# Fitting a Nanobody to a Helical Face of Cytochrome b561

The surface covered by this nanobody was a largely helical face of cytochrome b561 from Pseudomonadaceae, bordered by strand and loop residues. Aromatic and charged side chains lay close together across it.

Target sequence, possibly a single domain: MIRFHGQAATHNAGLLIGRLCRHFHHKGSIETMEDGAQVRFDFGQCRMRAVAEHLLLDCQVADEPAGQRMRFVLEDHLLRFARHETLQLEWQAAPLEDDA

Starting nanobody: EVQLVESGGGLVQAGGSLRLSCAASGFTVSTTGMTWYRQAPGKEREWVAAITLSGSTTYADSVKGRFTISRDNSKNTVYLQMNSLKPEDTAVYYCNVPKDPFRIGGDDYWGQGTQVTVSS

All structures and binding outcomes here were computed, and none was tested by experiment. Each step made one or more substitutions in the incumbent, the best design so far. Numbering is sequential along each chain and follows no antibody scheme.

## The binding loops

Step 1 put tyrosine in place of Thr52 in CDR2, with aspartate in place of Arg103 and leucine in place of Ile104 in CDR3. The starting nanobody could not be placed reliably on the target, so its residues had no assignable contacts. Predicted binding was weaker. The variant's placement was also uncertain, leaving the loss unexplained.

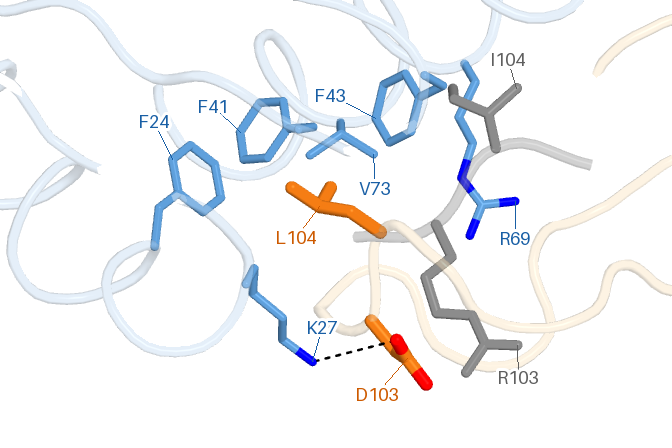
Leucine in place of Ile104 and aspartate in place of Arg103 near target Phe43 and Arg69, with the old binder overlaid on the new pose (old side chains gray, new orange, target blue). Dashes in these pictures mark polar contacts in a single prediction; some don't hold up in repeat predictions, and the text doesn't count them.

Step 2 tried tyrosine in place of Asp100, exchanging a CDR3 charge for an aromatic ring. The result was a poorer predicted binder, with no dependable pose to show why.

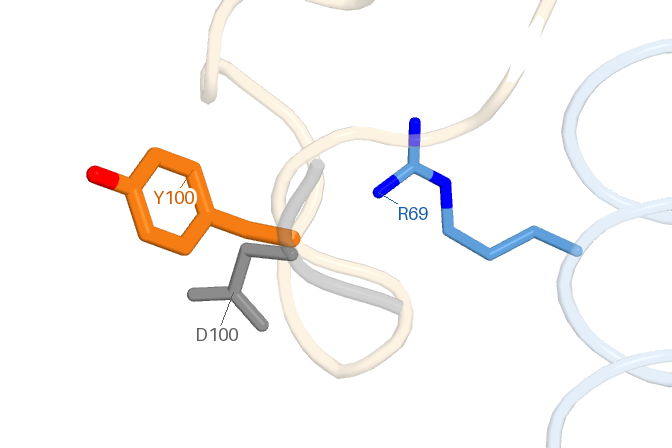
Tyrosine in place of Asp100, near target Arg69.

Step 3 tested leucine in place of Ile104 alone. Predicted binding was essentially unchanged, and the incumbent stayed. Leucine lay against target Phe43 and Arg69, but exchanging one hydrophobic isomer for another apparently offered no advantage.

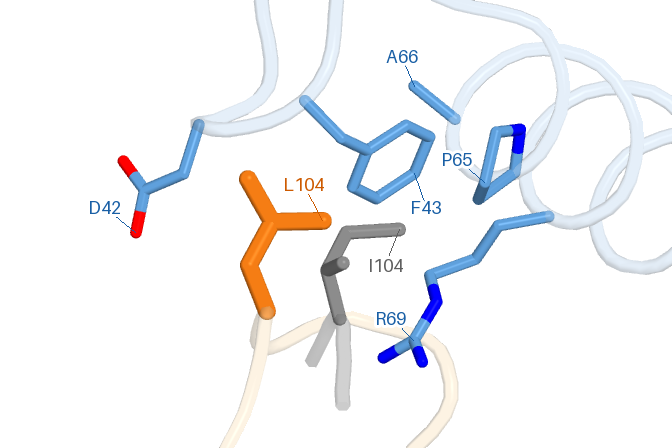
Leucine in place of Ile104, near target Phe43 and Arg69.

Step 4 put leucine in place of Phe102, removing a CDR3 ring while keeping a hydrophobic side chain. Predicted binding weakened, and the pose remained unresolved.

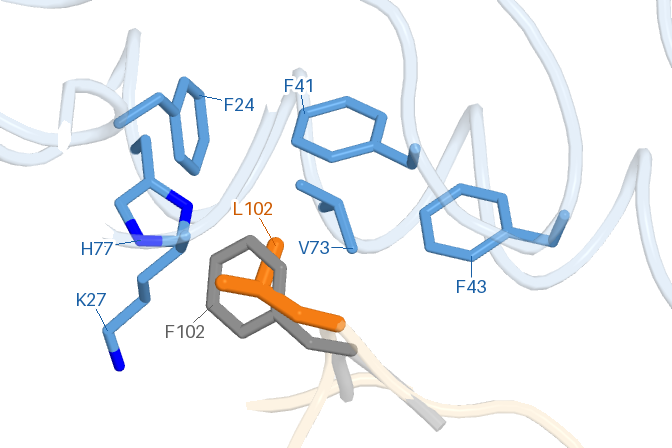
Leucine in place of Phe102, near target Phe24, Phe41 and Val73.

Step 5 removed that side chain entirely, with glycine in place of Phe102. This too was a poorer predicted binder. It yielded no trustworthy contacts, but the two losses suggested that the ring mattered.

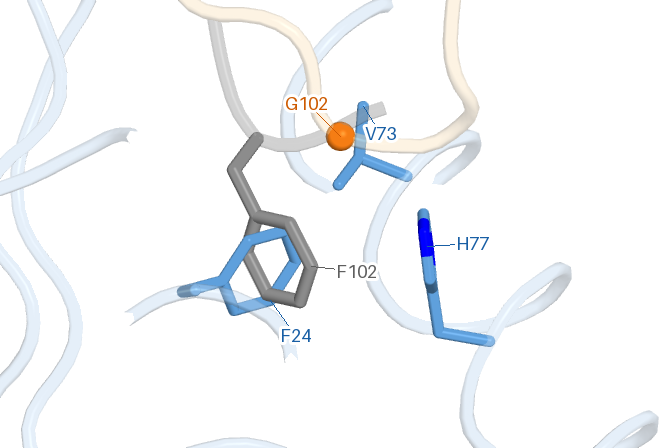
Glycine in place of Phe102, near target Phe24, Val73 and His77, with the old binder overlaid on the new pose.

Step 6 combined glutamine in place of Gly33 in CDR1 with aspartate in place of Ala50 and phenylalanine in place of Leu53 in CDR2. Predicted binding was weaker. The placement stayed uncertain, and no single substitution could be blamed.

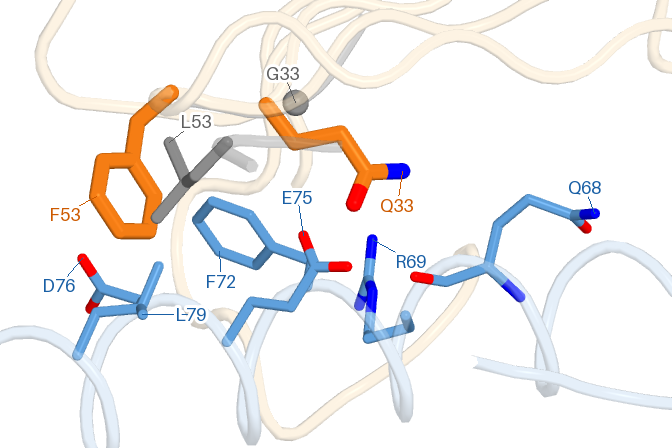
Phenylalanine in place of Leu53 and glutamine in place of Gly33, near target Phe72, Glu75 and Asp76.

## CDR2 and the target helix

Step 7 introduced proline in place of Leu53, whose contacts were still unknown. The variant was a better predicted binder and became the incumbent. In a now well-defined complex, Pro53 rested on Phe72, Glu75 and Asp76 of a target helix. Proline restricts the backbone, so it may have held CDR2 in a shape suited to that surface.

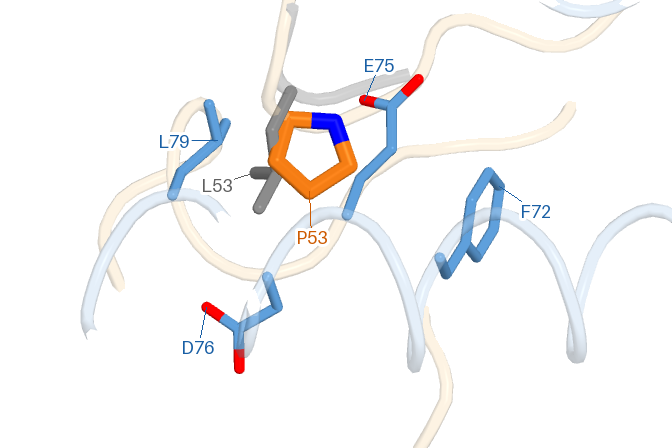
Proline in place of Leu53, near target Phe72, Glu75 and Asp76.

Step 8 put serine in place of Thr52, aspartate in place of Thr58 and leucine in place of Ile104. Thr52 had touched target Phe72 and hydrogen-bonded to target Glu75, Thr58 had hydrogen-bonded to target Gln68, and Ile104 had lain against target Phe43 and Arg69. Predicted binding was far weaker, and the pose became unreliable. Losing the methyl group at 52 or adding an acid near the target's glutamates might have contributed.

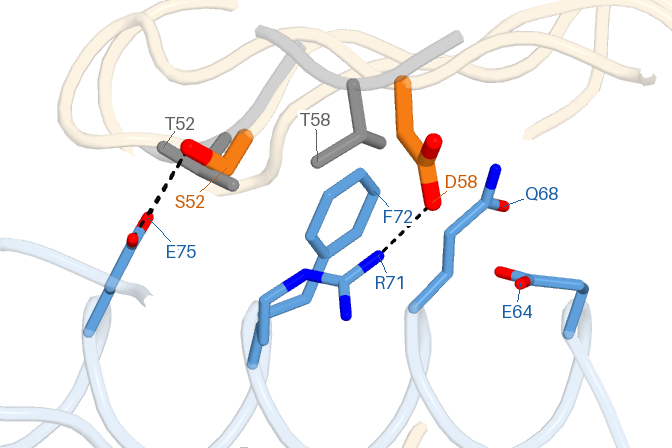
Serine in place of Thr52 and aspartate in place of Thr58, near target Gln68, Phe72 and Glu75.

Step 9 brought isoleucine in place of Ala50, tryptophan in place of Ser54 and asparagine in place of Pro101. Ala50 had sat against target Gln68 and Phe72, and Ser54 had hydrogen-bonded to target Glu75 through backbone and side chain. Pro101, in CDR3, had only grazed target Phe43, Arg69 and Val73. A far poorer predicted binder resulted, with no settled placement. Crowding and loss of the serine hydroxyl were plausible causes.

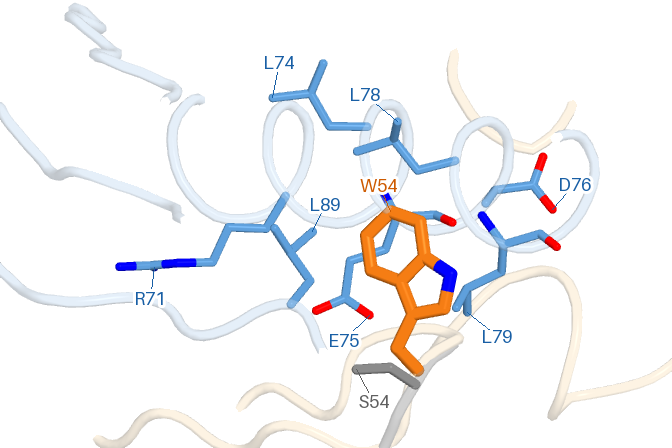
Tryptophan in place of Ser54, overlaid on the earlier pose near target Glu75 and Leu79.

## CDR3 and its neighboring loops

Step 10 tried histidine in place of Pro98, a CDR3 residue that had packed against target Arg69 and Phe72. Predicted binding was weaker. The variant could not be positioned with confidence, so contacts offered no explanation.

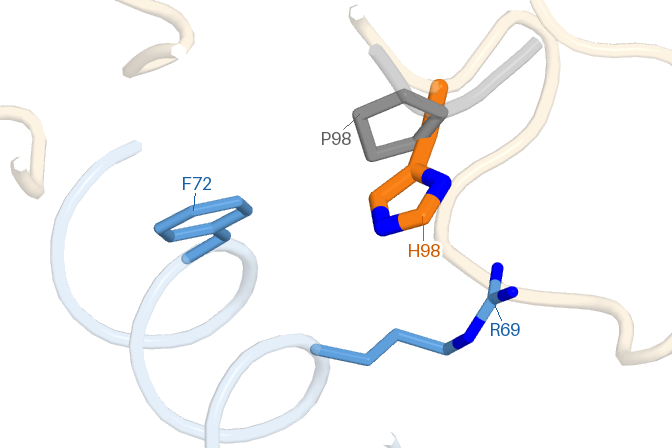
Histidine in place of Pro98, near target Arg69 and Phe72.

Step 11 put isoleucine in place of Thr52, glycine in place of Ser56 and isoleucine in place of Phe102. Thr52 had hydrogen-bonded to target Glu75, while Ser56 had brushed target Glu75, Leu89 and Trp91. Phe102 had nestled among target Phe24, Lys27, Phe41, Val73 and His77. This was a much poorer predicted binder, lacking a reliable pose. Removing both a bonding hydroxyl and a well-packed ring was probably costly.

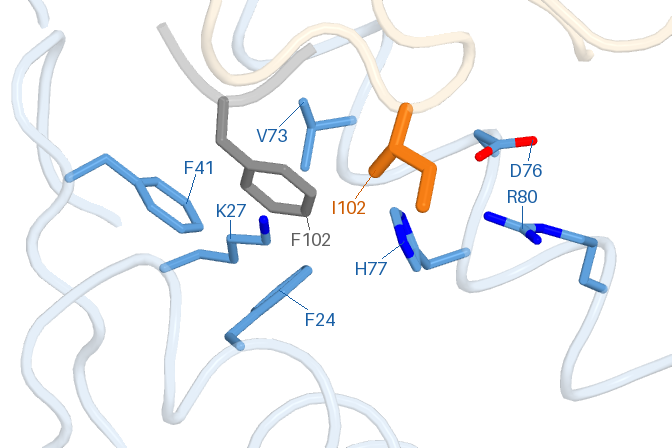
Isoleucine in place of Phe102, overlaid on the earlier pose near target Phe24, Phe41 and His77.

Step 12 combined threonine in place of Met34, histidine in place of Pro98 and serine in place of Ile104. Met34, in CDR1, had skimmed target Phe72, Pro98 had met target Arg69 and Phe72, and Ile104 had met target Phe43 and Arg69. Predicted binding was stronger, and all three substitutions were carried forward.

Thr34 and His98 kept their predecessors' partners. Ser104 hydrogen-bonded to target Asp42 through backbone and side chain, and binder Pro101 gained a backbone hydrogen bond to target Arg69. A small hydrogen-bond donor suits an aspartate, although serine's contribution was not isolated. Since His98 alone had been unfavorable, its effect may have depended on its companions, or they may have outweighed it.

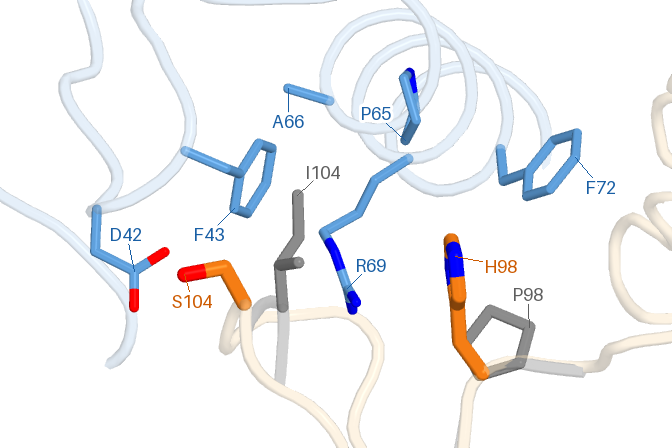
Serine in place of Ile104 and histidine in place of Pro98, near target Asp42, Arg69 and Phe72.

Step 13 introduced tyrosine in place of Arg103, which had made a backbone hydrogen bond to target Arg69. Predicted binding became far weaker, and no dependable pose emerged. Tyrosine could in principle make the same backbone bond, so that contact did not explain the loss.

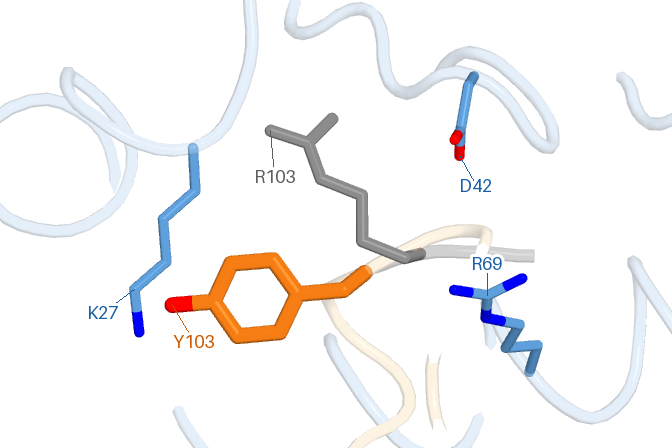
Tyrosine in place of Arg103, near target Lys27, Asp42 and Arg69.

Step 14 returned to glycine in place of Phe102, whose ring occupied the pocket around target Phe24, Phe41 and His77. The variant was a far poorer predicted binder and could not be placed reliably. Glycine presumably left the pocket empty and loosened the loop.

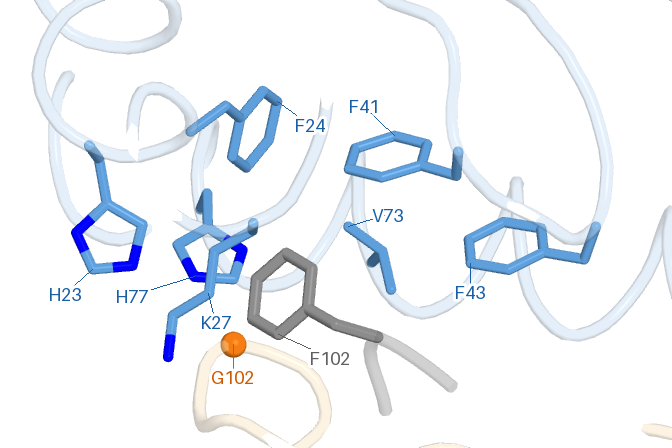
Glycine in place of Phe102, overlaid on the earlier pose near target Phe24, Phe41 and His77.

Step 15 put valine in place of Thr32, proline in place of His98 and leucine in place of Ser104. Thr32, in CDR1, had made no lasting contact, His98 had touched target Arg69 and Phe72, and Ser104 had bonded to target Asp42. Predicted binding was much weaker. Val32 found no steady partner and Pro98 kept histidine's, while Leu104 lay against target Phe43 and Ala66. The lost bonds to Asp42 were a likely cause, though the other substitutions could have shared the responsibility.

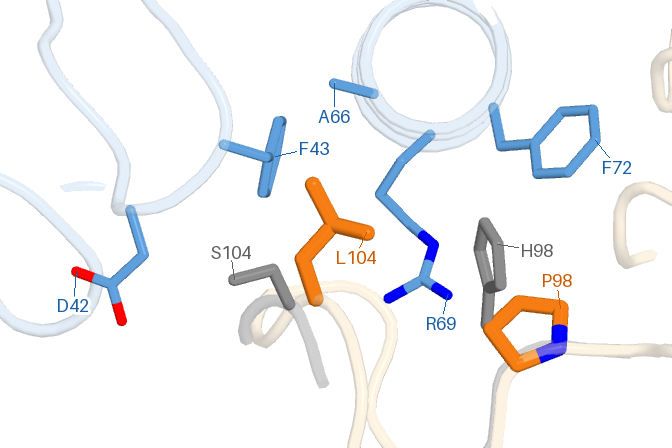
Leucine in place of Ser104 and proline in place of His98, near target Asp42, Phe43 and Arg69.

## The helix face and the aromatic pocket

Step 16 tested glutamate in place of Thr52, which had packed against target Arg71, Phe72 and Glu75 and hydrogen-bonded to that glutamate. It gave a far poorer predicted binder. Glu52 formed a salt bridge with target Arg71 and a hydrogen bond to target Gln68, but sat close to the like charge of target Glu75. Packing also shifted, with gains at binder Thr32 and Pro101 and losses at Trp47, Ala50 and His98. Repulsion and the missing threonine bond probably outweighed the new attractions.

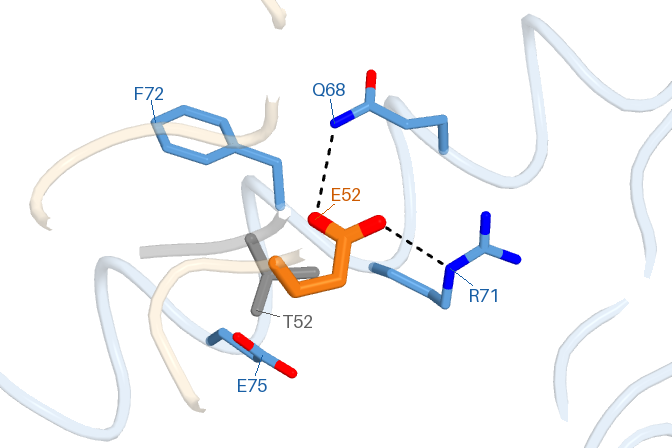
Glutamate in place of Thr52, near target Gln68, Arg71 and Glu75.

Step 17 put tryptophan in place of Phe102, the residue surrounded by target Phe24, Lys27, Phe41, Val73 and His77. Predicted binding was far weaker, and the pose was uncertain. Because smaller replacements had also lost ground, the pocket seemed to favor the particular size and shape of a phenyl ring.

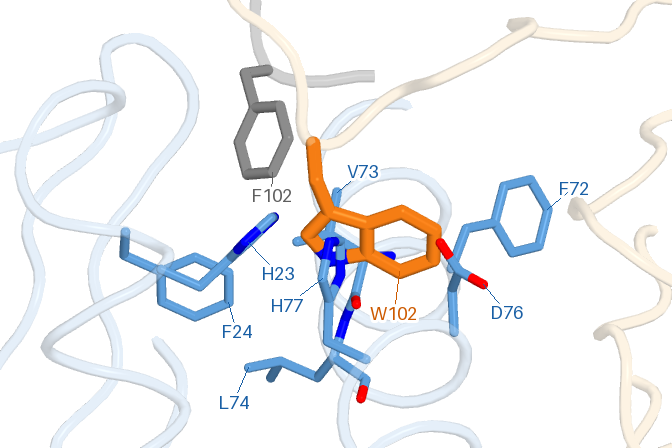
Tryptophan in place of Phe102, overlaid on the earlier pose near target Phe24, Val73 and His77.

Step 18 combined leucine in place of Ala50 with alanine in place of both Pro101 and Ser104. Ala50 had touched target Gln68 and Phe72, while Pro101 and Ser104 had hydrogen-bonded to target Arg69 and Asp42, respectively. The outcome was a much poorer predicted binder with no clear placement. Added bulk at 50 and the missing hydroxyl at 104 were both possible reasons.

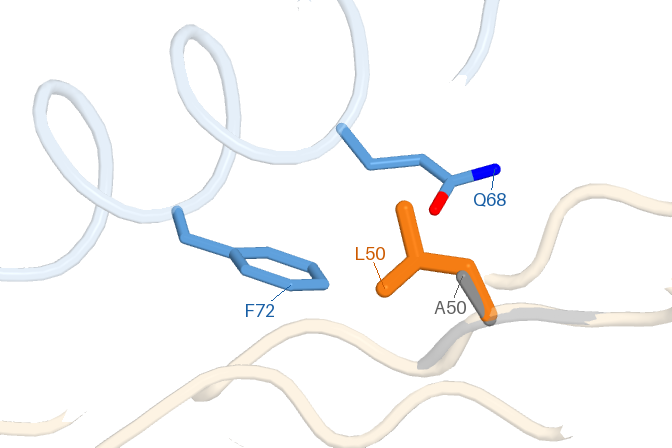
Leucine in place of Ala50, overlaid on the earlier pose near target Gln68 and Phe72.

Step 19 introduced valine in place of Thr35, a CDR1 residue in only light contact with target Gln68 and Phe72. Predicted binding was stronger, and the substitution was kept. Val35 packed against both residues, and framework Trp47 gained contact with target Pro65. Binder Ala50, however, lost contact with target Phe72, and Pro101 lost its bond to target Arg69. Exchanging a hydroxyl for a methyl group probably suited the neighboring aromatic ring while adding little bulk.

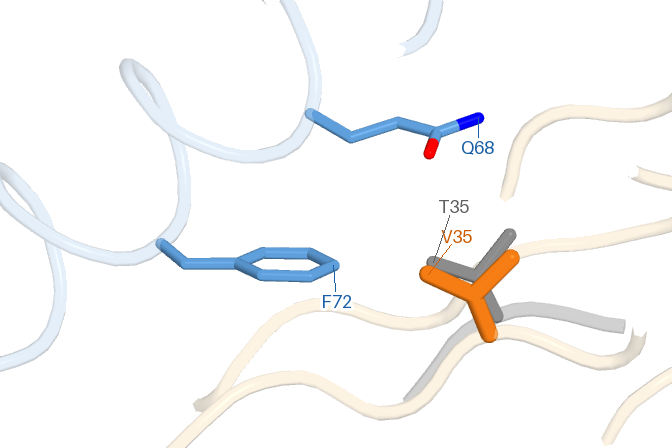
Valine in place of Thr35, near target Gln68 and Phe72.

## The whole interface

The design from step 19 was the best overall, a far better predicted binder than the start, with a confidently modelled interface. It carried threonine in place of Met34, valine in place of Thr35, proline in place of Leu53, histidine in place of Pro98 and serine in place of Ile104.

Final nanobody: EVQLVESGGGLVQAGGSLRLSCAASGFTVSTTGTVWYRQAPGKEREWVAAITPSGSTTYADSVKGRFTISRDNSKNTVYLQMNSLKPEDTAVYYCNVHKDPFRSGGDDYWGQGTQVTVSS

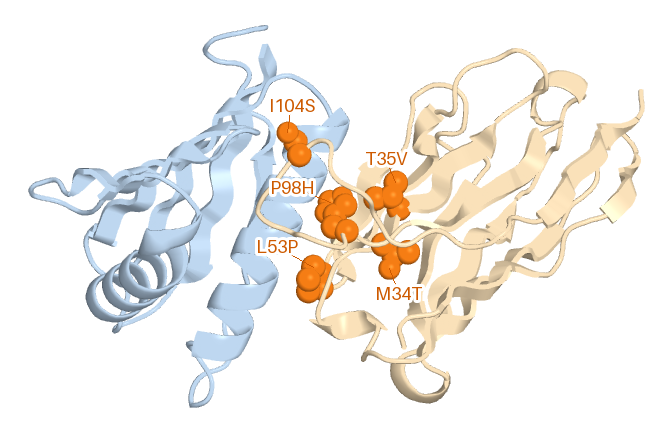
The final complex, with the target pale blue, the binder pale orange and side chains that differ from the start as orange spheres.

Along the target helix, the predictions favored compact binder residues: valine at 35 against target Gln68 and Phe72, proline at 53 against target Phe72, Glu75 and Asp76, and the hydroxyls of Thr52 and Ser54 facing target Glu75. Binder Ala50 met target Gln68, and Trp47, which was never varied, covered target Glu64, Pro65 and Gln68.

In CDR3, they favored phenylalanine at 102 for the aromatic pocket and arginine at 103, which joined binder Asp100 in making backbone hydrogen bonds to target Arg69. Serine at 104, facing target Asp42, and histidine at 98, against target Arg69 and Phe72, were supported as a set with binder Thr34.

The predictions disfavored a negative charge at 52, tyrosine at 100 or 103, and every tested replacement of Phe102. On the less direct evidence of combined substitutions, they also argued against bulk at 50 or 54 and against giving up the hydroxyl at 104.